The target is the polyisoprenoid-binding protein YceI from Ornithinimicrobium cerasi.

Target sequence: MTLFDPSMSGEWRFDPAHTRVGFSARHAMVTTVRGTFKEVSGVIRVDAEEVSRSSVEVVIQAASVDTYNAQRDEHLRSVDFFDVETYPEIRFVSSTVDEVEEDNFMVVGDLTIKSTTKQVAIPIALLGIQRDPMGNLRAGFEATRRLNRKEFGLHWNMPLDKGGVLVSEKVSLEFEISAIKTEDADQAS

Starting minibinder sequence: MSEKEKKLEKLIEKLKTSKDKKPVLQEILEIAKKNPEFLDKAYDLNPADFGKEETKISYKFIKENQ

Predicted starting complex, target first:
């Protein structure tokens, strides 16, 4: 099954149980810090006849950050970093969707982190479409985009004894999305 | 603004009106490849300035250089 099949048109929602939004950055110049956001929702509106009419919206709860270190996670939630009491959500809203080759898409949209919104281009791969054992039509997507966190006001750092900084400015965002097509009740009319 | 940044901005503006967009895009990307401080600007060029071939070129550039 492919997105060119007209039956693929419609609303597809992220399955939070099988969707992962992660990130990685260099730590102390020698290792990698990895984490996830545990609360992510999203909707993909697919137009299989005209892919450029398709859209994507993603909402990430910033307080759900998990780097497997409770003290670090509390610091990331604080006013020193995400300031989740003021800015509870990280949002992405697409403006264009283009298929560049079979199963590979360029999605351009506005990424909002804290008070900063910037247009970003994200290359996305469709990994497959399958009907699952429960009868749901399911699509898998994968994407990675490296960003500079300072462009979004995420400035906190700490110098190291021998030079360099504790956490890198470049951060890789990593998306593994499982989306389920919702059945539209209007189709029965 | 540096001379390289001024050149890049002129090329980005030229991209909006050029009939043959591919060579203009390729020059932008080459400057960004040699000058990593411009990579994000090159990644995030306005898709309204592109045709299908330019979008494919930009897609590959992001995949290969990030």
């Amino acid at each position: 099954m492919t997105l060119f099949d007209p039956s693929m048109s419609g609303e597809w929602r992220f399955d939070p149980a099988h969707t992962r939004v992660g990130f990685s950055a260099r730590h102390a110049m020698v290792t990698t810090v990895r984490g996830t956001f545990k609360e992510v929702s999203g909707v993909i509106r697919v137009d299989a006849e005209e892919v450029s009419r398709s859209s994507v919206e993603v909402v990430i709860q910033a307080a759900s950050v998990d780097t497997y270190n409770a003290q670090r996670d509390e610091h990331l939630r604080s006013v020193d970093f995400f300031d989740v009491e003021t800015y509870p959500e990280i949002r992405f809203v697409s403006s264009t969707v283009d298929e560049v080759e079979e199963d590979n898409f360029m999605v351009v949209g506005d990424l909002t982190i804290k008070s900063t919104t910037k247009q970003v281009a994200i290359p996305i791969a469709l990994l497959g479409i399958q009907r699952d054992p429960m009868g749901n039509l399911r699509a898998g997507f994968e994407a990675t985009r490296r960003l500079n966190r300072k462009e979004f006001g995420l400035h906190w750092n700490m110098p190291l004894d021998k030079g360099g900084v504790l956490v890198s400015e470049k951060v890789s965002l990593e998306f593994e999305i499982s989306a389920i097509k919702t059945e539209d009740a209007d189709q029965a009319s | 603004m540096s001379e390289k940044e001024k050149k890049l901005e002129k090329l980005i503006e030229k991209l909006k009106t050029s009939k043959d967009k591919k060579p203009v895009l390729q020059e932008i990307l080459e400057i960004a490849k040699k000058n990593p401080e411009f990579l994000d600007k090159a990644y995030d060029l306005n898709p309204a300035d592109f045709g299908k071939e330019e979008t494919k070129i930009s897609y590959k550039f992001i995949k290969e250089n990030q």

Nothing was measured in a lab: every structure and outcome here is a computer prediction.

Problem: Does alanine in place of the binder's Pro47 make a better or a worse binder?

Solution: A better one, as predicted, and the mutation is kept. The loop proline rests against target Thr96 and Val108, whereas alanine makes no lasting contact. Elsewhere, binder Asp40 gains a hydrogen bond to target Asn148, so the benefit may be indirect, with the loop settling differently.

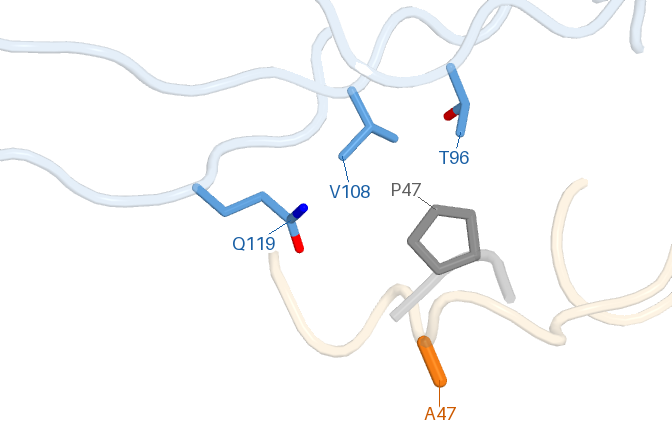
Alanine (orange) in place of Pro47 (gray), with target Thr96, Val108 and Gln119 (blue). Dashes in these pictures mark polar contacts in a single prediction; only those that persist from model to model count as bonds in the text.

Problem: Should I expect leucine in place of Lys52 and tyrosine in place of Ser58 to boost binding?

Solution: Yes, a boost is predicted, and both carry forward. The old side chains, in the binder's fourth helix, only graze the target. Leucine now meets target Asp98, and tyrosine covers target Met106 and Ala121. Burying that nonpolar patch plausibly helps, though neither mutation is tested alone.

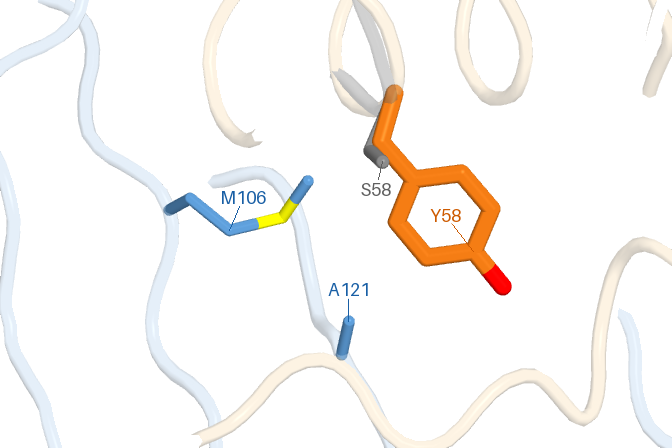
Tyrosine in place of Ser58, with target Met106 and Ala121.

Problem: With lysine in place of Leu39 and glutamate in place of Ala48, is the target held more firmly than by the best design so far?

Solution: No, less firmly in the model, so both are dropped. Lysine loses leucine's faint touch on target Arg146. Glutamate hydrogen-bonds to target Gln119, as alanine's backbone does, and also to target Ser95, while binder Ala47 loses a contact with target Val108. These contacts do not clearly explain the decline.

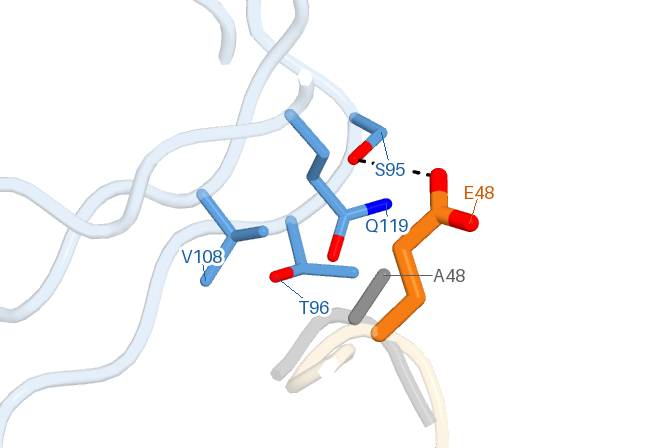
Glutamate in place of Ala48, with target Ser95, Thr96, Val108 and Gln119.

Problem: Does the candidate with valine in place of Ile62 gain or lose affinity?

Solution: Neither; predicted affinity is about the same, and isoleucine stays. The shorter valine still reaches target Pro123 from the fourth helix but misses target Met106, suggesting that this particular contact is dispensable.

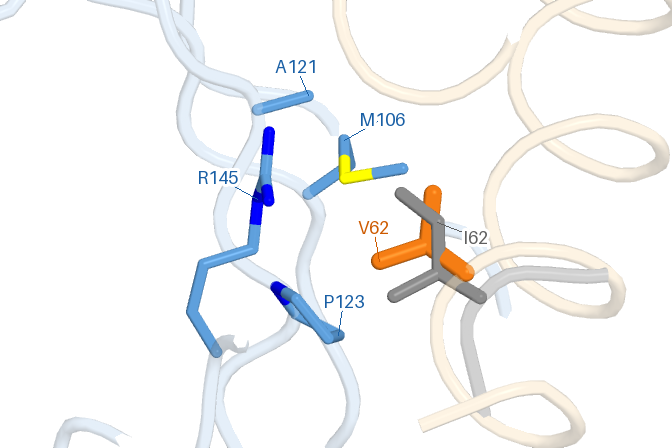
Valine in place of Ile62, with target Met106, Ala121, Pro123 and Arg145.

Problem: Is the binder better or worse with leucine in place of both Ala48 and Tyr58?

Solution: Worse, by prediction, and neither is kept. Binder residue 48 loses its backbone hydrogen bond to target Gln119, and residue 58 keeps target Met106 but loses Ala121. Leucine may cover this patch less well than a broad ring, though either mutation could be responsible.

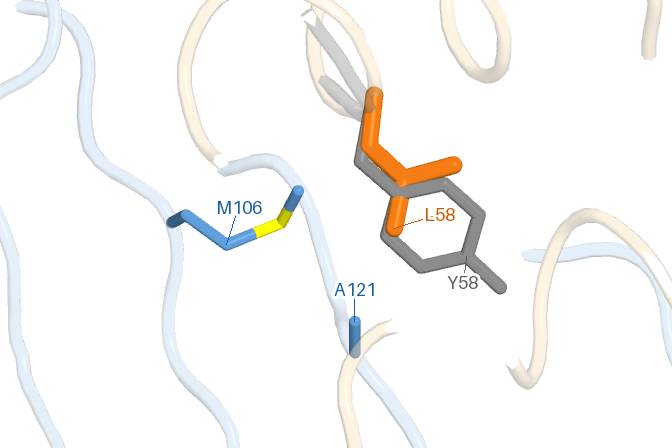
Leucine in place of Tyr58, with target Met106 and Ala121.

Problem: Should I expect tryptophan in place of Asp40 to boost binding?

Solution: No, expect a large decline; aspartate stays. From the binder's third helix, it forms a salt bridge with target Arg146 and a hydrogen bond with Asn148. With tryptophan the binder shifts, and the ring lies against target Met106, Ala121, Pro123 and Arg145. The small acidic side chain probably helps hold the binder in position.

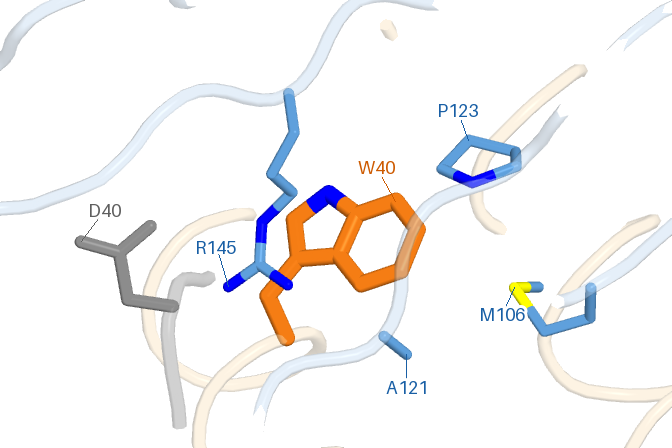
Tryptophan in place of Asp40, with the old binder overlaid on the new pose beside target Met106, Ala121, Pro123 and Arg145.

Problem: Do phenylalanine in place of Ala42 and isoleucine in place of Tyr58 leave the target more firmly bound?

Solution: No, modelled binding is far weaker, and both are discarded. Binder position 42, in the third helix, has no stable target contact either way. Isoleucine retains target Met106 but not Ala121, and binder Asp40 loses its salt bridge to target Arg146. Losing the ring may hurt, as may extra bulk within the binder.

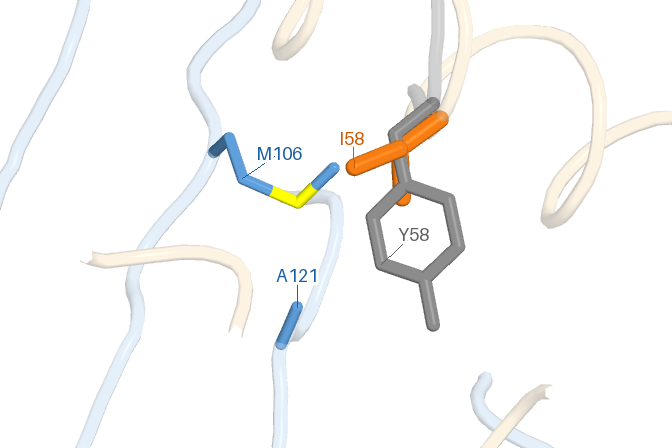
Isoleucine in place of Tyr58, with target Met106 and Ala121.

Problem: Does the candidate with arginine in place of Ala48 and proline in place of Ile62 gain or lose affinity?

Solution: It loses much predicted affinity and is set aside. The original residues contact target Gln119, Met106 and Pro123, but this candidate cannot be placed reliably, so its contacts are unknown. Proline lacks the backbone hydrogen a helix needs and may disrupt the fourth helix; arginine's share is unclear.

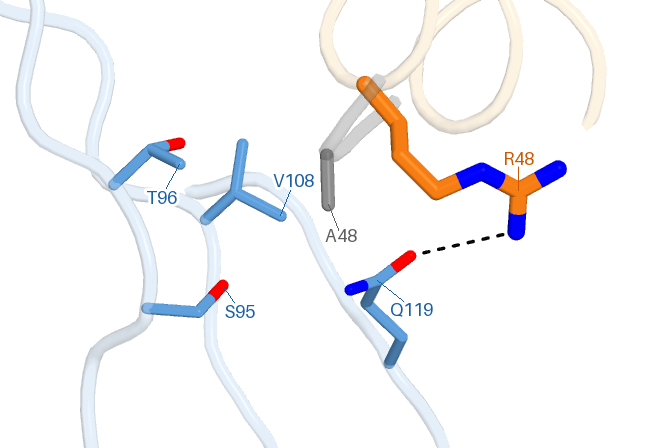
Arginine in place of Ala48, with target Ser95, Thr96, Val108 and Gln119.

Problem: Do proline in place of Asn46 and methionine in place of Ile62 make a better or a worse binder?

Solution: A better one in the prediction, and it becomes the best design so far. Loop position 46 only brushes target Gln119, before and after. Methionine keeps isoleucine's contacts with target Met106 and Pro123 and adds Ala121 and Arg145, while binder Tyr58 gives up target Ala121. The flexible side chain may fit this surface better, and proline may steady the loop, but their effects cannot be separated.

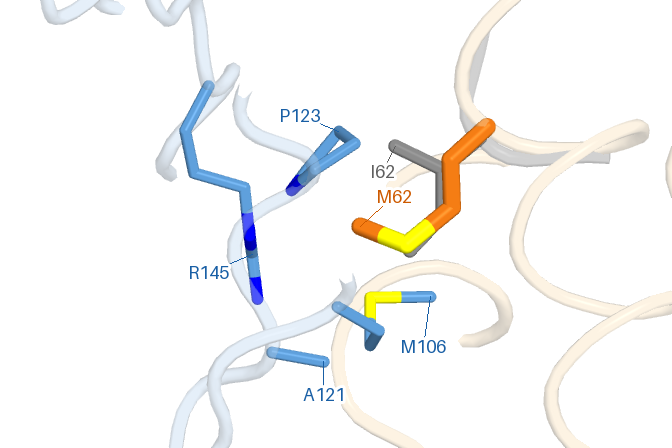
Methionine in place of Ile62, with target Met106, Ala121, Pro123 and Arg145.

Problem: Should I expect a boost from histidine in place of Tyr59 and tryptophan in place of Met62?

Solution: No, expect a steep decline; neither carries forward. Tyrosine, in the fourth helix, lies across target Val100, Asn104, Phe105, Met106 and Pro123 and hydrogen-bonds to Asn104. Histidine loses that bond and the Phe105 contact, while tryptophan loses target Ala121. One ring may be too small and the other too bulky.

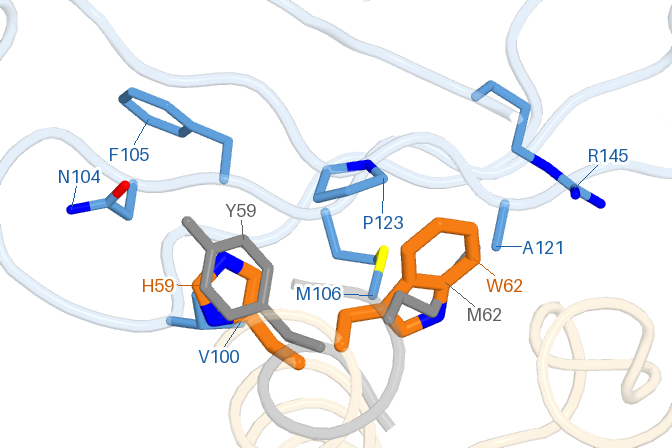
Histidine in place of Tyr59 and tryptophan in place of Met62, with target residues including Asn104, Phe105 and Ala121.

Problem: Is the target held more firmly with arginine in place of both Tyr59 and Lys63?

Solution: No, far less firmly in the model, so both are dropped. Binder Arg59 hydrogen-bonds to target Asn104 and the backbone of Phe105 and Ile124, but loses Val100. Binder Arg63 keeps target Pro123 and adds a salt bridge to Glu142. Extra polar bonds apparently cannot replace a ring on this largely nonpolar patch.

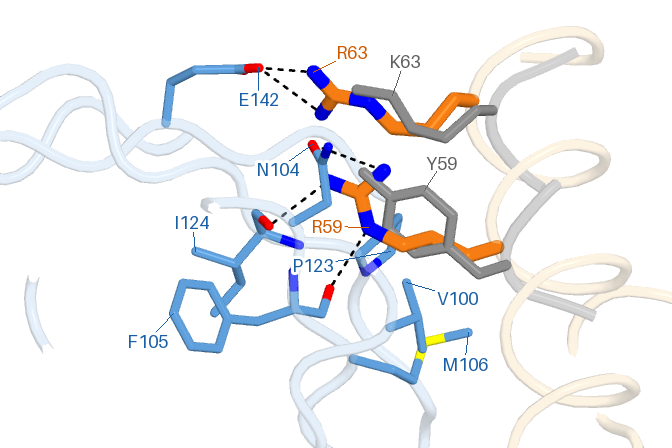
Arginine in place of Tyr59 and Lys63, with target residues including Val100, Asn104, Ile124 and Glu142.

Problem: Does affinity rise or fall with aspartate in place of Leu39 and tyrosine in place of Lys56?

Solution: Predicted affinity falls sharply, and neither is kept. Aspartate trades leucine's packing against target Arg146 for a salt bridge. Tyrosine keeps lysine's contact with target Val100 and adds a hydrogen bond to Glu101. Binder Ala48 loses target Val108, but the contacts hardly explain so large a fall.

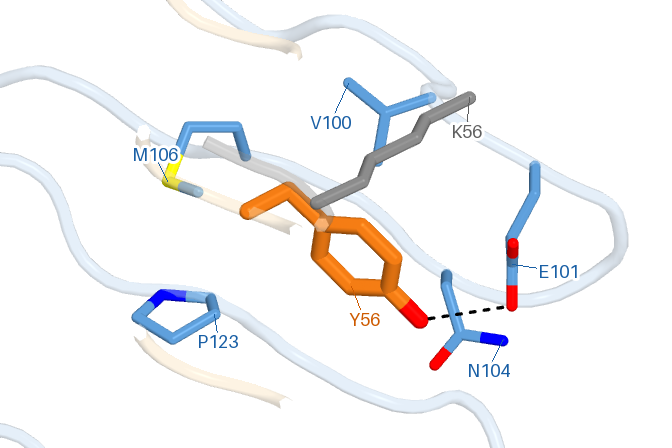
Tyrosine in place of Lys56, with the old binder overlaid on the new pose beside target residues including Val100 and Glu101.

Problem: Is the binder better or worse with asparagine in place of Tyr59 and proline in place of Lys63?

Solution: Far worse, by prediction, and the candidate is discarded. No trustworthy arrangement on the target emerges. Both original residues touch target Pro123; asparagine probably covers too little of the surrounding patch, and proline may distort the helix.

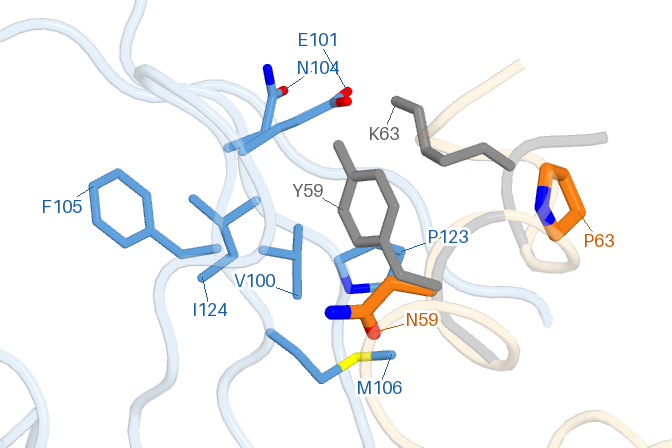
Asparagine in place of Tyr59 and proline in place of Lys63, overlaid on the earlier design's pose beside target residues including Asn104 and Pro123.

Problem: Should I expect arginine in place of Leu39 and phenylalanine in place of Leu45 to boost binding?

Solution: No, expect a large decline; both leucines stay. Arginine loses the contact with target Arg146, perhaps through charge repulsion. Yet aspartate here also appears in a poorer candidate, so leucine's packing may matter more than charge. Loop position 45 merely skims target Gln119 either way, and its share is unknown.

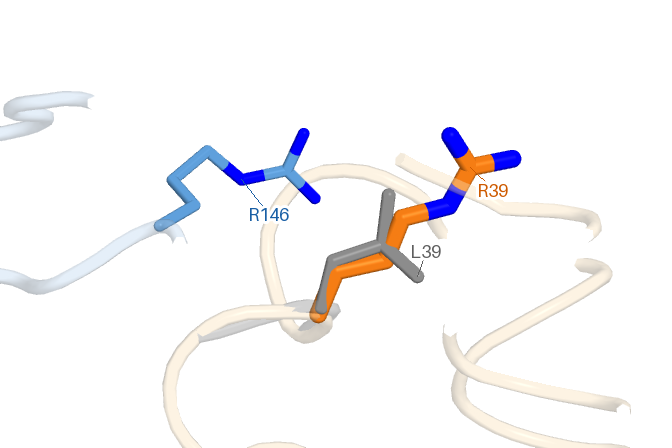
Arginine in place of Leu39, with target Arg146.

Problem: Do isoleucine in place of Tyr58 and phenylalanine in place of Tyr59 leave the target more firmly bound?

Solution: No, less firmly as modelled, and both tyrosines stay. Isoleucine still touches target Met106. Phenylalanine keeps most of tyrosine's packing, swapping target Phe105 for Glu101, but lacks the hydrogen bond to target Asn104. The missing hydroxyl, the missing ring at binder position 58, or both may be responsible.

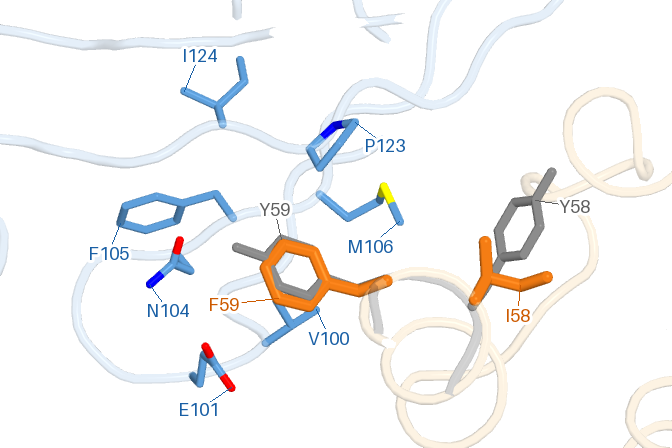
Phenylalanine in place of Tyr59 and isoleucine in place of Tyr58, with target residues including Glu101, Asn104, Phe105 and Met106.

The best design overall carries Pro46, Ala47, Leu52, Tyr58 and Met62. It is predicted to bind far better than the start, and its interface is modelled with confidence.

Final sequence: MSEKEKKLEKLIEKLKTSKDKKPVLQEILEIAKKNPEFLDKAYDLPAADFGLEETKIYYKFMKENQ

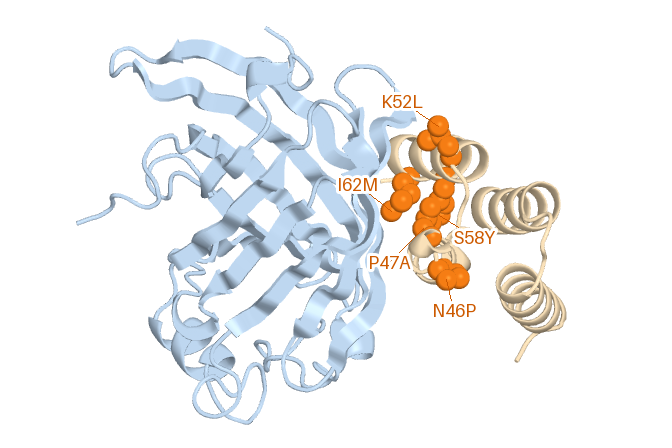
The final complex, with the target pale blue, the binder pale orange and side chains that differ from the start as orange spheres.

The predictions favor a binder whose fourth helix covers the target's strands around Val100, Met106, Ala121 and Pro123. On the binder, that suggests an aromatic ring at 58, a tyrosine at 59 that also hydrogen-bonds to target Asn104, and a flexible nonpolar side chain such as methionine at 62. In the third helix, they favor leucine at 39 and aspartate at 40 facing target Arg146, with binder Tyr43 and Asp44 engaging target Arg145. In the loop, alanine is preferred to proline at 47.

They disfavor tryptophan at 40 and, on the less certain evidence of paired mutations, charge at 39, proline in the fourth helix and replacement of the binder's Tyr58 or Tyr59. Added hydrogen bonds and salt bridges do not in themselves ensure better predicted binding.